Scientist: How does a small protein grip a surface that mixes arginines and lysines with exposed backbone and a few hydrophobic side chains? That is the problem at this site on ribosome maturation factor RimM from Bifidobacteriaceae.

The target is: MDPQQPELLRVCRIGRAQGLKGEVSVQLFTDEPEERFAPGSPLFTKGAADEYVVEGARTFKNRWYIKLEGVDDRNAAEALGGTVLYGEPWELEEDEFYPKDIVGLEARLKSDGRVLGNVVDMIEGAQWLLKIRLAEPVGDEKTALVPFVIDLVPDVDLEEGYLTIDPPGGLIPGI

The starting minibinder, our first reference, is: GLEEVAYDMLYTGGDIYYEEQGNYDYEDFDSEFYENIKMDEEDIEEMKKNQMKKYGISEKEAEEAYKLFEEIVKEKLNQ

Co-folded model of the target and the binder:
Amino acid sequence: MDPQQPELLRVCRIGRAQGLKGEVSVQLFTDEPEERFAPGSPLFTKGAADEYVVEGARTFKNRWYIKLEGVDDRNAAEALGGTVLYGEPWELEEDEFYPKDIVGLEARLKSDGRVLGNVVDMIEGAQWLLKIRLAEPVGDEKTALVPFVIDLVPDVDLEEGYLTIDPPGGLIPGI
Amino acid sequence: GLEEVAYDMLYTGGDIYYEEQGNYDYEDFDSEFYENIKMDEEDIEEMKKNQMKKYGISEKEAEEAYKLFEEIVKEKLNQ
């Protein structure tokens, strides 16, 4: 199964501003608000159109309130009223990935383990492409584009920080 | 200053007061709010703790801000 991005999960709906410094009340859709509102947690609008990062959360009189980075006054908080925020699933399926986890990985040739370079970007189209900056450029060819599919990228090791490439001839300069 | 903290306490109280009545269309606080905004000691302590975290102030400063909040309410009630 070729890699794909995970489906986002509903976390909350923003209610009204709370106080003067950008806090908002929320209606919870999650049963794990303490984890979802931990400082640094990303929350997204529908379809990941926008990203917010949680600064913190608190309760008062059994109501939940959150502070989002960049939402710093009452007018900004009020403008967000009604917005539904989503979070990433806690665990990814085997075929799921986030681009942020793939960019930066070392790319290695499956046949002999030779370092080809590093992933510097991912490009979304009909299929995802890896943009690899070649460790050993060939002439003016400083990068290679590799479809992010299981047949060409059979292994991704996020813990060790690399992925393997199994290319057909001609896909990667110098191979 | 602590006056900013006191106004934040006022807005926090007002937002809760109207929401508890199911009123989500309020814009300004009225005399009824000022007459009825009362917090028991448990609510007062929770408010102070939240403001200590929010503004990075001491317990003593939060107490002073709460006293300023009470003065603002009294001024509104008397005038």

Colleague: It meets the site with helix 1, the following loop and helix 3. Every structure and outcome we discuss is predicted computationally, not measured.

Scientist: What does Tyr7Phe/Asp25Glu/Tyr55Glu do to the binder?

Colleague: It scores far below the reference, with no reliable bound structure. Binder Tyr7 only grazes target Leu20, and Asp25 has no steady partner, but Tyr55 in helix 3 rests against target Lys21. Glutamate might suit that lysine's charge, yet may be a poor substitute for a ring lying along its hydrocarbon stem.

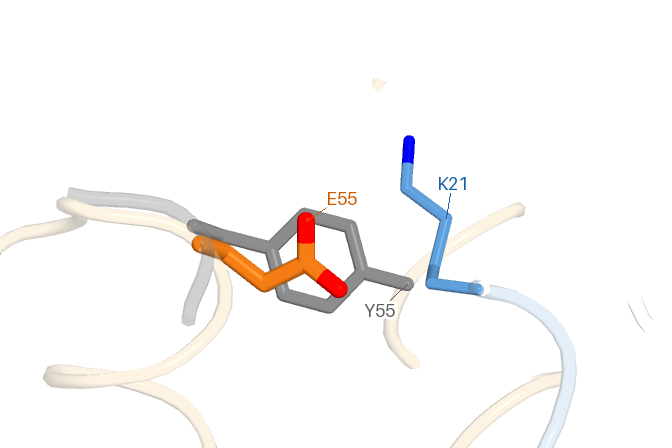
Tyr55Glu is overlaid on the reference pose near target Lys21, with the old side chain gray, the new one orange and target residues blue. Here and below, any dashes link polar atoms that lie close in one sampled model; the text counts only contacts that most of the models share.

Scientist: And Glu19Asp/Glu20Asn/Met47Val?

Colleague: That ranks far lower, and its placement is uncertain. In helix 1 of the reference, Glu19 and Glu20 form salt bridges with target Arg63 and Lys61. Shortening one acid and neutralizing the other could undo both pairings. Binder Met47 has no lasting contact to lose.

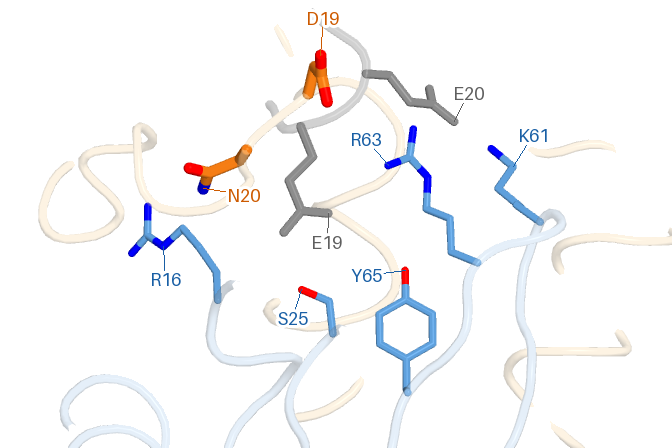
Glu19Asp/Glu20Asn is overlaid on the reference pose near target Lys61 and Arg63.

Scientist: How about Glu4Gln/Asp8Ile/Glu46Ile?

Colleague: It is predicted to weaken binding greatly, leaving no convincing pose. Binder Glu4 pairs with target Lys21, Asp8 hydrogen-bonds to the backbone of target Leu20, and Glu46 lies against target Phe60. Glutamine lacks the charge and isoleucine's side chain cannot hydrogen-bond, so the start of helix 1 may lose its hold.

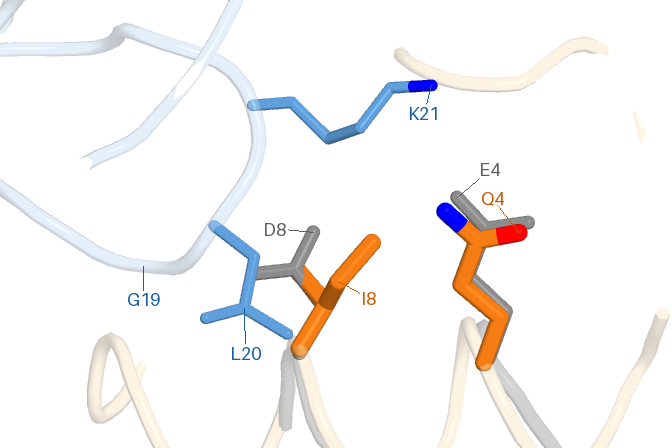
Glu4Gln/Asp8Ile is overlaid on the reference pose beside target Leu20 and Lys21.

Scientist: What of Thr12Asn/Ile16Leu/Tyr18Asn, all in helix 1?

Colleague: This mutant scores far below the reference and cannot be placed with confidence. Binder Ile16 touches target Phe60, Thr12 brushes target Gln18 and Gly19, and Tyr18 makes no steady contact. Leucine's different branching might fit less well, but these contacts hardly explain so large a drop.

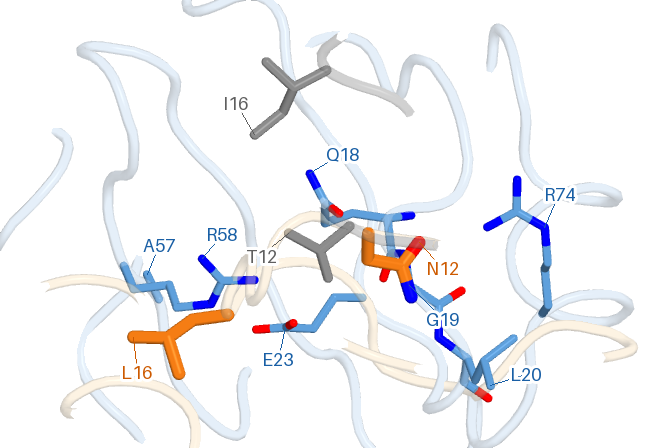
Thr12Asn/Ile16Leu is overlaid on the reference pose near target Gln18, Gly19 and Arg58.

Scientist: How does Glu19Tyr/Asp43Trp/Asn50Phe fare?

Colleague: It is predicted to destabilize the complex severely, and no clear arrangement emerges. Binder Glu19 and Asp43 give up the charges that pair with target Arg63 and Lys61, while Asn50, at the edge of target Arg58, becomes a ring. Lost charge or added bulk could be responsible.

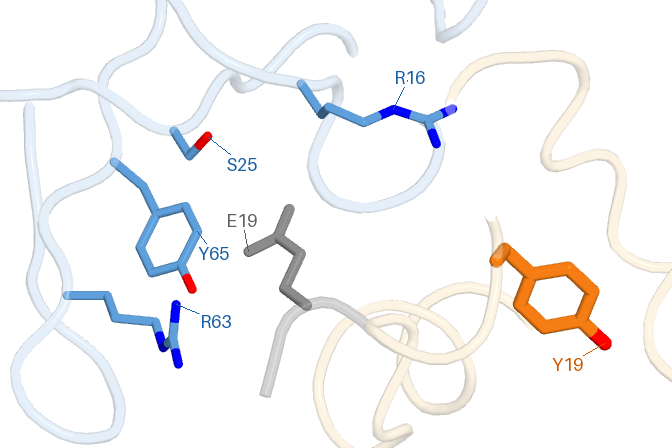
Glu19Tyr is overlaid on the reference pose near target Arg63 and Tyr65.

Scientist: And Glu46Phe/Lys53Gln/Lys54Arg, in helix 3?

Colleague: It ranks far higher and becomes the reference. Binder Phe46 lies against target Arg58 as well as Phe60, plausibly because a ring suits both flat side chains. Gln53 hydrogen-bonds to target Arg58, where the like-charged lysine had no steady contact. Arg54 keeps the old packing with target Lys21 and salt bridge to Glu23, and adds a hydrogen bond to target Gln18, though it sits near Arg58's positive charge. No single change can take the credit.

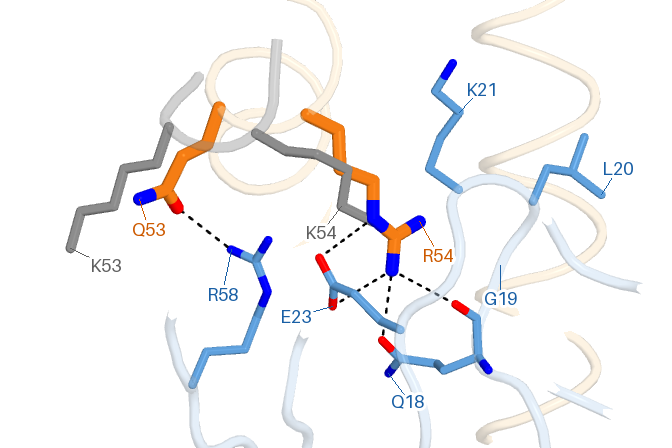
Lys53Gln/Lys54Arg is shown with target Gln18, Lys21, Glu23 and Arg58.

Scientist: What happens with Asp15Asn/Glu42Ile/Asp43Phe?

Colleague: It scores far below the new reference, without a dependable pose. Binder Asp15 in helix 1 touches target Gln18, bonds to the Gly19 backbone and pairs with Arg74. Binder Asp43 pairs with target Lys61, while Glu42 has no regular partner. Removing three acids may reduce attraction to this basic site, though their separate effects are unresolved.

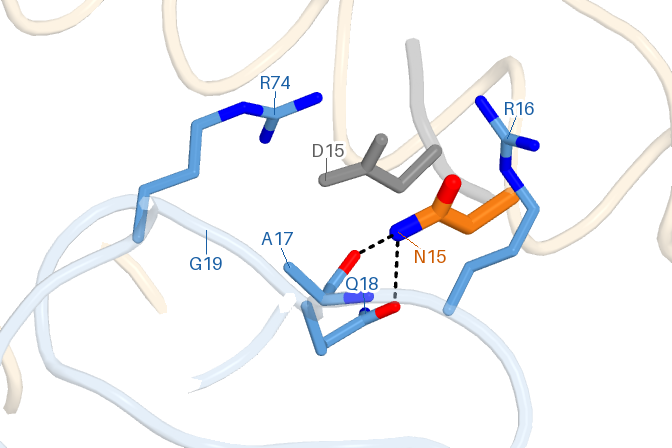
Asp15Asn is shown with target Gln18, Gly19 and Arg74.

Scientist: What about Tyr24Glu/Phe46Glu/Asn50Phe?

Colleague: Binding is predicted to weaken sharply. In the binder's loop, Glu24 still touches target Arg16 but loses the backbone hydrogen bond Tyr24 made. Binder Glu46 keeps target Phe60 and bonds to the Lys61 backbone, but leaves Arg58. Binder Phe50 spreads over target Arg58, Phe60 and Tyr65, giving up asparagine's hydrogen bond to Arg58. The extra packing apparently fails to repay these losses.

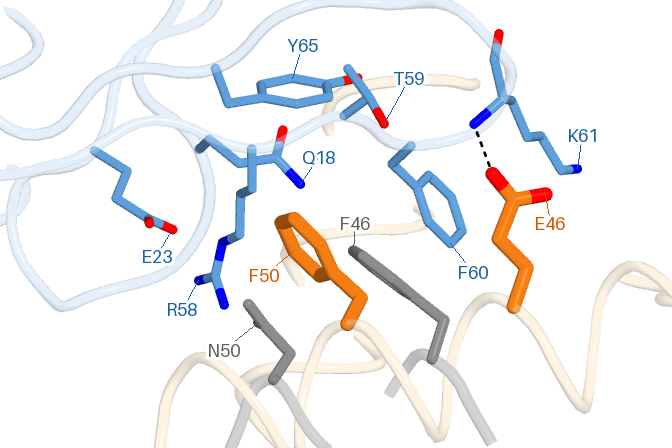
Phe46Glu/Asn50Phe is shown with target Arg58, Phe60, Lys61 and Tyr65.

Scientist: And Tyr11Val/Thr12Asp/Phe46Glu?

Colleague: It ranks much lower, with its binding mode unresolved. In helix 1 of the reference, Tyr11 covers target Gly19, Leu20 and Arg74, and Thr12 touches target Gln18. Valine probably cannot span that patch, Asp12 introduces a charge, and Glu46 removes the ring beside target Arg58 and Phe60.

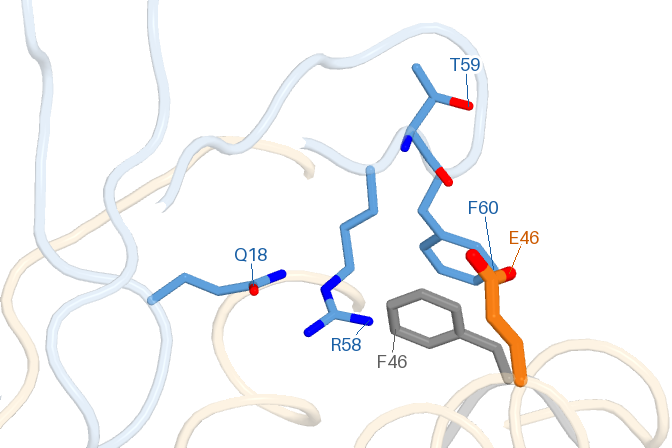
Phe46Glu is overlaid on the reference pose beside target Arg58 and Phe60.

Scientist: Where does Asp8Val/Phe46Asp/Arg54Trp land?

Colleague: It scores far below the reference, and no trustworthy complex emerges. Valine cannot reproduce binder Asp8's hydrogen bond to the target Leu20 backbone, and Asp46 offers little surface to target Phe60. Tryptophan cannot replace binder Arg54's salt bridge to target Glu23. Both helices probably lose footing.

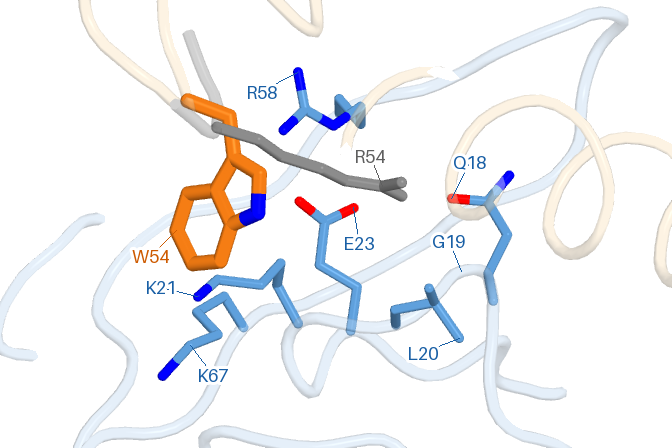
Arg54Trp is overlaid on the reference pose near target Gln18, Lys21 and Glu23.

Scientist: How about Tyr11Ser/Glu20Lys/Phe46Trp?

Colleague: That is predicted to destabilize the complex greatly, leaving its geometry uncertain. Serine removes binder Tyr11's broad ring, and Lys20 puts a positive charge where an acid paired with target Lys61. Trp46 remains aromatic, but in this company we cannot tell whether the larger ring fits.

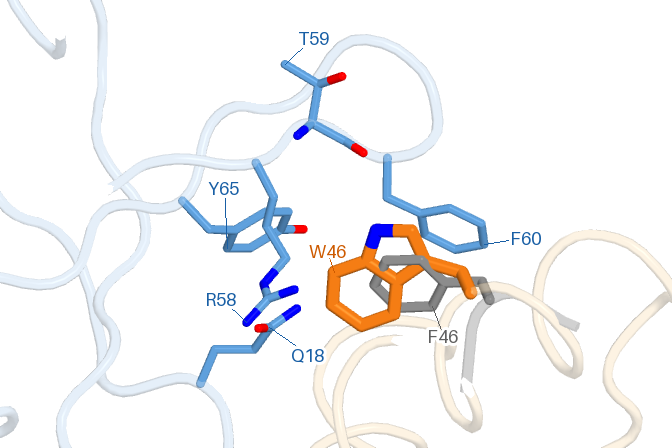
Phe46Trp is overlaid on the reference pose near target Arg58 and Phe60.

Scientist: What does Glu4Ile/Tyr11His/Glu19Leu do?

Colleague: It ranks far lower and finds no definite pose. Binder Glu4 only skims target Leu20 and Lys21 in this reference, but Glu19 pairs with target Arg63 and hydrogen-bonds to Tyr65, neither of which leucine's side chain can do. Binder His11 may also cover less of target Leu20 and Arg74 than tyrosine does.

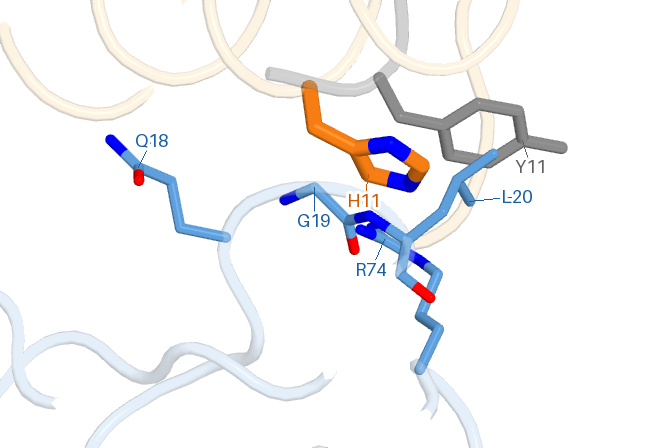
Tyr11His is overlaid on the reference pose beside target Gly19, Leu20 and Arg74.

Scientist: And Ile16Tyr/Asp25Pro/Phe46Pro?

Colleague: This mutant scores below the reference. Binder Tyr16 keeps target Phe60, reaches Gln18 and Tyr65, and hydrogen-bonds to Arg58. However, binder Pro46 scarcely reaches Phe60, and proline may distort helix 3. Beside Pro25, binder Tyr24 loses its backbone bond to target Arg16. The prolines could be masking a useful tyrosine, but nothing isolates it.

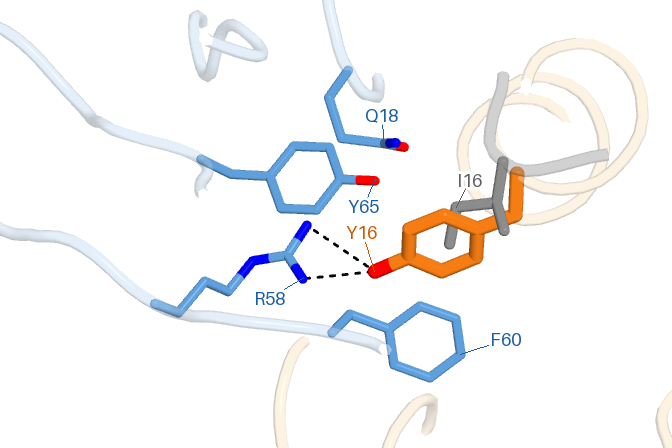
Ile16Tyr is shown with target Gln18, Arg58, Phe60 and Tyr65.

Scientist: What comes of Asp15Ser/Asn50Leu/Arg54Leu?

Colleague: It is predicted to weaken binding greatly, and the binder shifts. Its Ser15 bonds to target Tyr65, abandoning Gln18, Gly19 and Arg74. Binder Leu50 touches target Arg58 without the hydrogen bond, and Leu54 makes a backbone bond to target Lys21 but loses Gln18 and Glu23. The original polar groups may help align the helices.

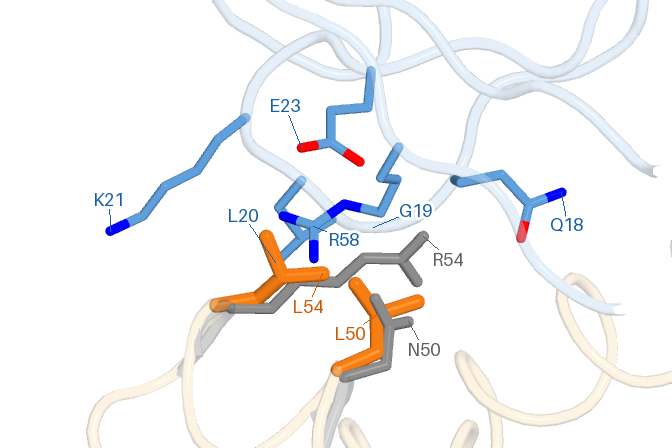
Asn50Leu/Arg54Leu is shown near target Lys21, Glu23 and Arg58, with the old binder overlaid on the new pose.

Scientist: What about Gly13Ala/Asp15Asn/Asp43Phe?

Colleague: It scores above the reference and replaces it. Binder Phe43 trades a salt bridge with target Lys61 for contact with Phe60. Binder Asn15 stays against target Gln18, loses Arg74, and bonds to the backbone of Ala17 instead of Gly19. Binder Ala13 has no steady contact but may stiffen helix 1. Asp15Asn/Asp43Phe ranks far lower when joined by Glu42Ile, so the difference seems to lie in gaining Ala13, keeping Glu42, or both.

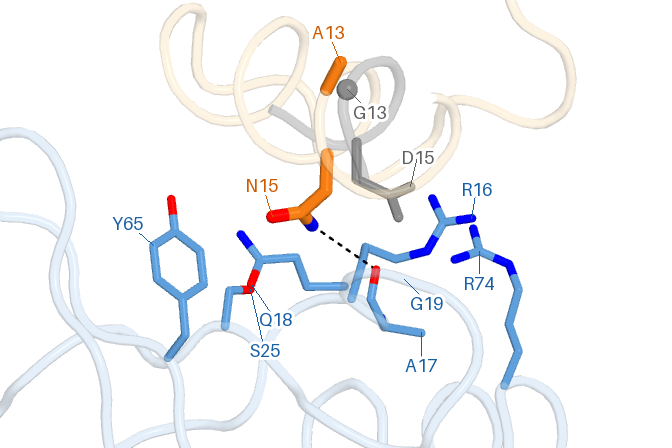
Gly13Ala/Asp15Asn is shown with target Ala17, Gln18, Gly19 and Arg74.

Scientist: And Glu4Asp/Thr12His/Arg54Asn?

Colleague: It ranks far lower than that new reference. The shorter binder Asp4 loses target Lys21, and Asn54 touches target Gly19 and Leu20 in place of arginine's bonds to Gln18 and Glu23. Binder His12 gains hydrogen bonds to target Arg74 and the Gly19 backbone, but binder Asp8 lets go of Leu20. Side-chain reach may matter around this target loop.

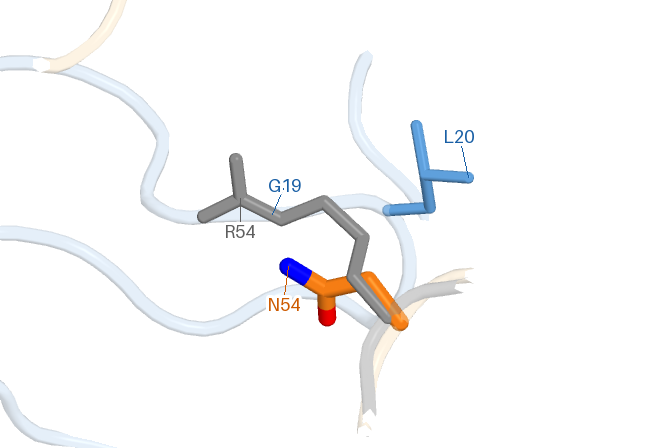
Arg54Asn is shown near target Gly19 and Leu20, with the old binder overlaid on the new pose.

Scientist: How does Tyr24Glu/Phe46Glu/Asn50Phe fare on this reference?

Colleague: Again it is predicted to destabilize the complex greatly, this time with a shifted pose. Binder Glu24 only grazes target Arg16, whereas tyrosine bonded to it and also engaged Gly15 and Gln27. Binder Glu46 leaves target Phe60 to pair with Lys61, and Phe50 covers target Arg58, Thr59, Phe60 and Tyr65. New contacts apparently need not make up for those they displace.

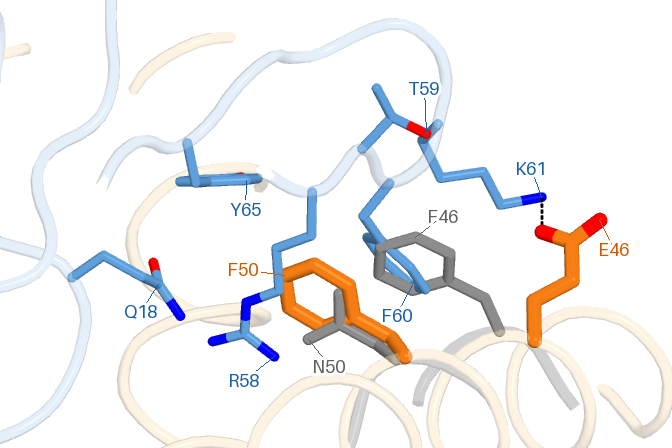
Phe46Glu/Asn50Phe is shown near target Arg58, Phe60 and Lys61, with the old binder overlaid on the new pose.

Scientist: Which design ranks highest overall?

Colleague: The one carrying Gly13Ala/Asp15Asn/Asp43Phe/Glu46Phe/Lys53Gln/Lys54Arg. It scores far above the start, and its interface is confidently predicted.

Its sequence is: GLEEVAYDMLYTAGNIYYEEQGNYDYEDFDSEFYENIKMDEEFIEFMKKNQMQRYGISEKEAEEAYKLFEEIVKEKLNQ

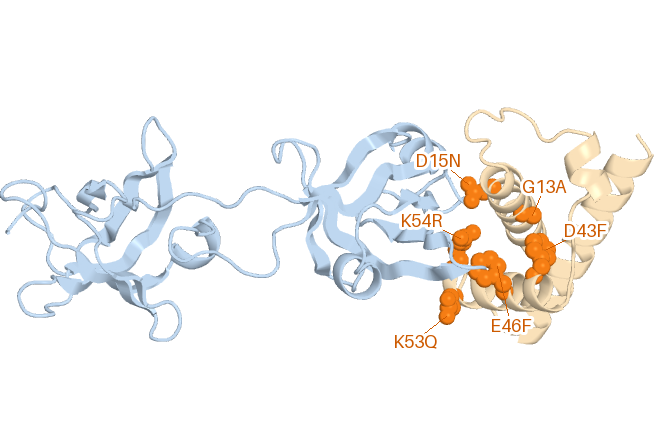
The final complex shows the target in pale blue and the binder in pale orange, with side chains that differ from the start as orange spheres.

Scientist: So what does this target want from a binder?

Colleague: The predictions favor a hydrophobic cluster around target Phe60, supplied by binder Ile16, Phe43 and Phe46. Beside it, they favor neutral hydrogen-bonding partners for target Arg58, namely binder Asn50 and Gln53, and a long cation, Arg54, reaching target Gln18 and Glu23.

Along helix 1, small polar Asp8 and Asn15 meet exposed target backbone, while Glu19 bonds to target Ser25 and the Arg16 backbone. Binder tyrosines provide broad surfaces: Tyr11 against target Leu20 and Arg74, Tyr24 and Tyr26 around target Arg16, and Tyr55 against target Lys21. Binder acids Glu4 and Asp40 pair with target Lys21 and Lys61.

Because the changes come in groups, each preference is an inference. Still, the predictions argue against shrinking those rings, shortening the charged side chains at binder positions 4 and 54, making positions 8, 19 or 50 hydrophobic, or putting proline in helix 3. Basic as this site is, they favor aromatic rings over acids at binder positions 43 and 46.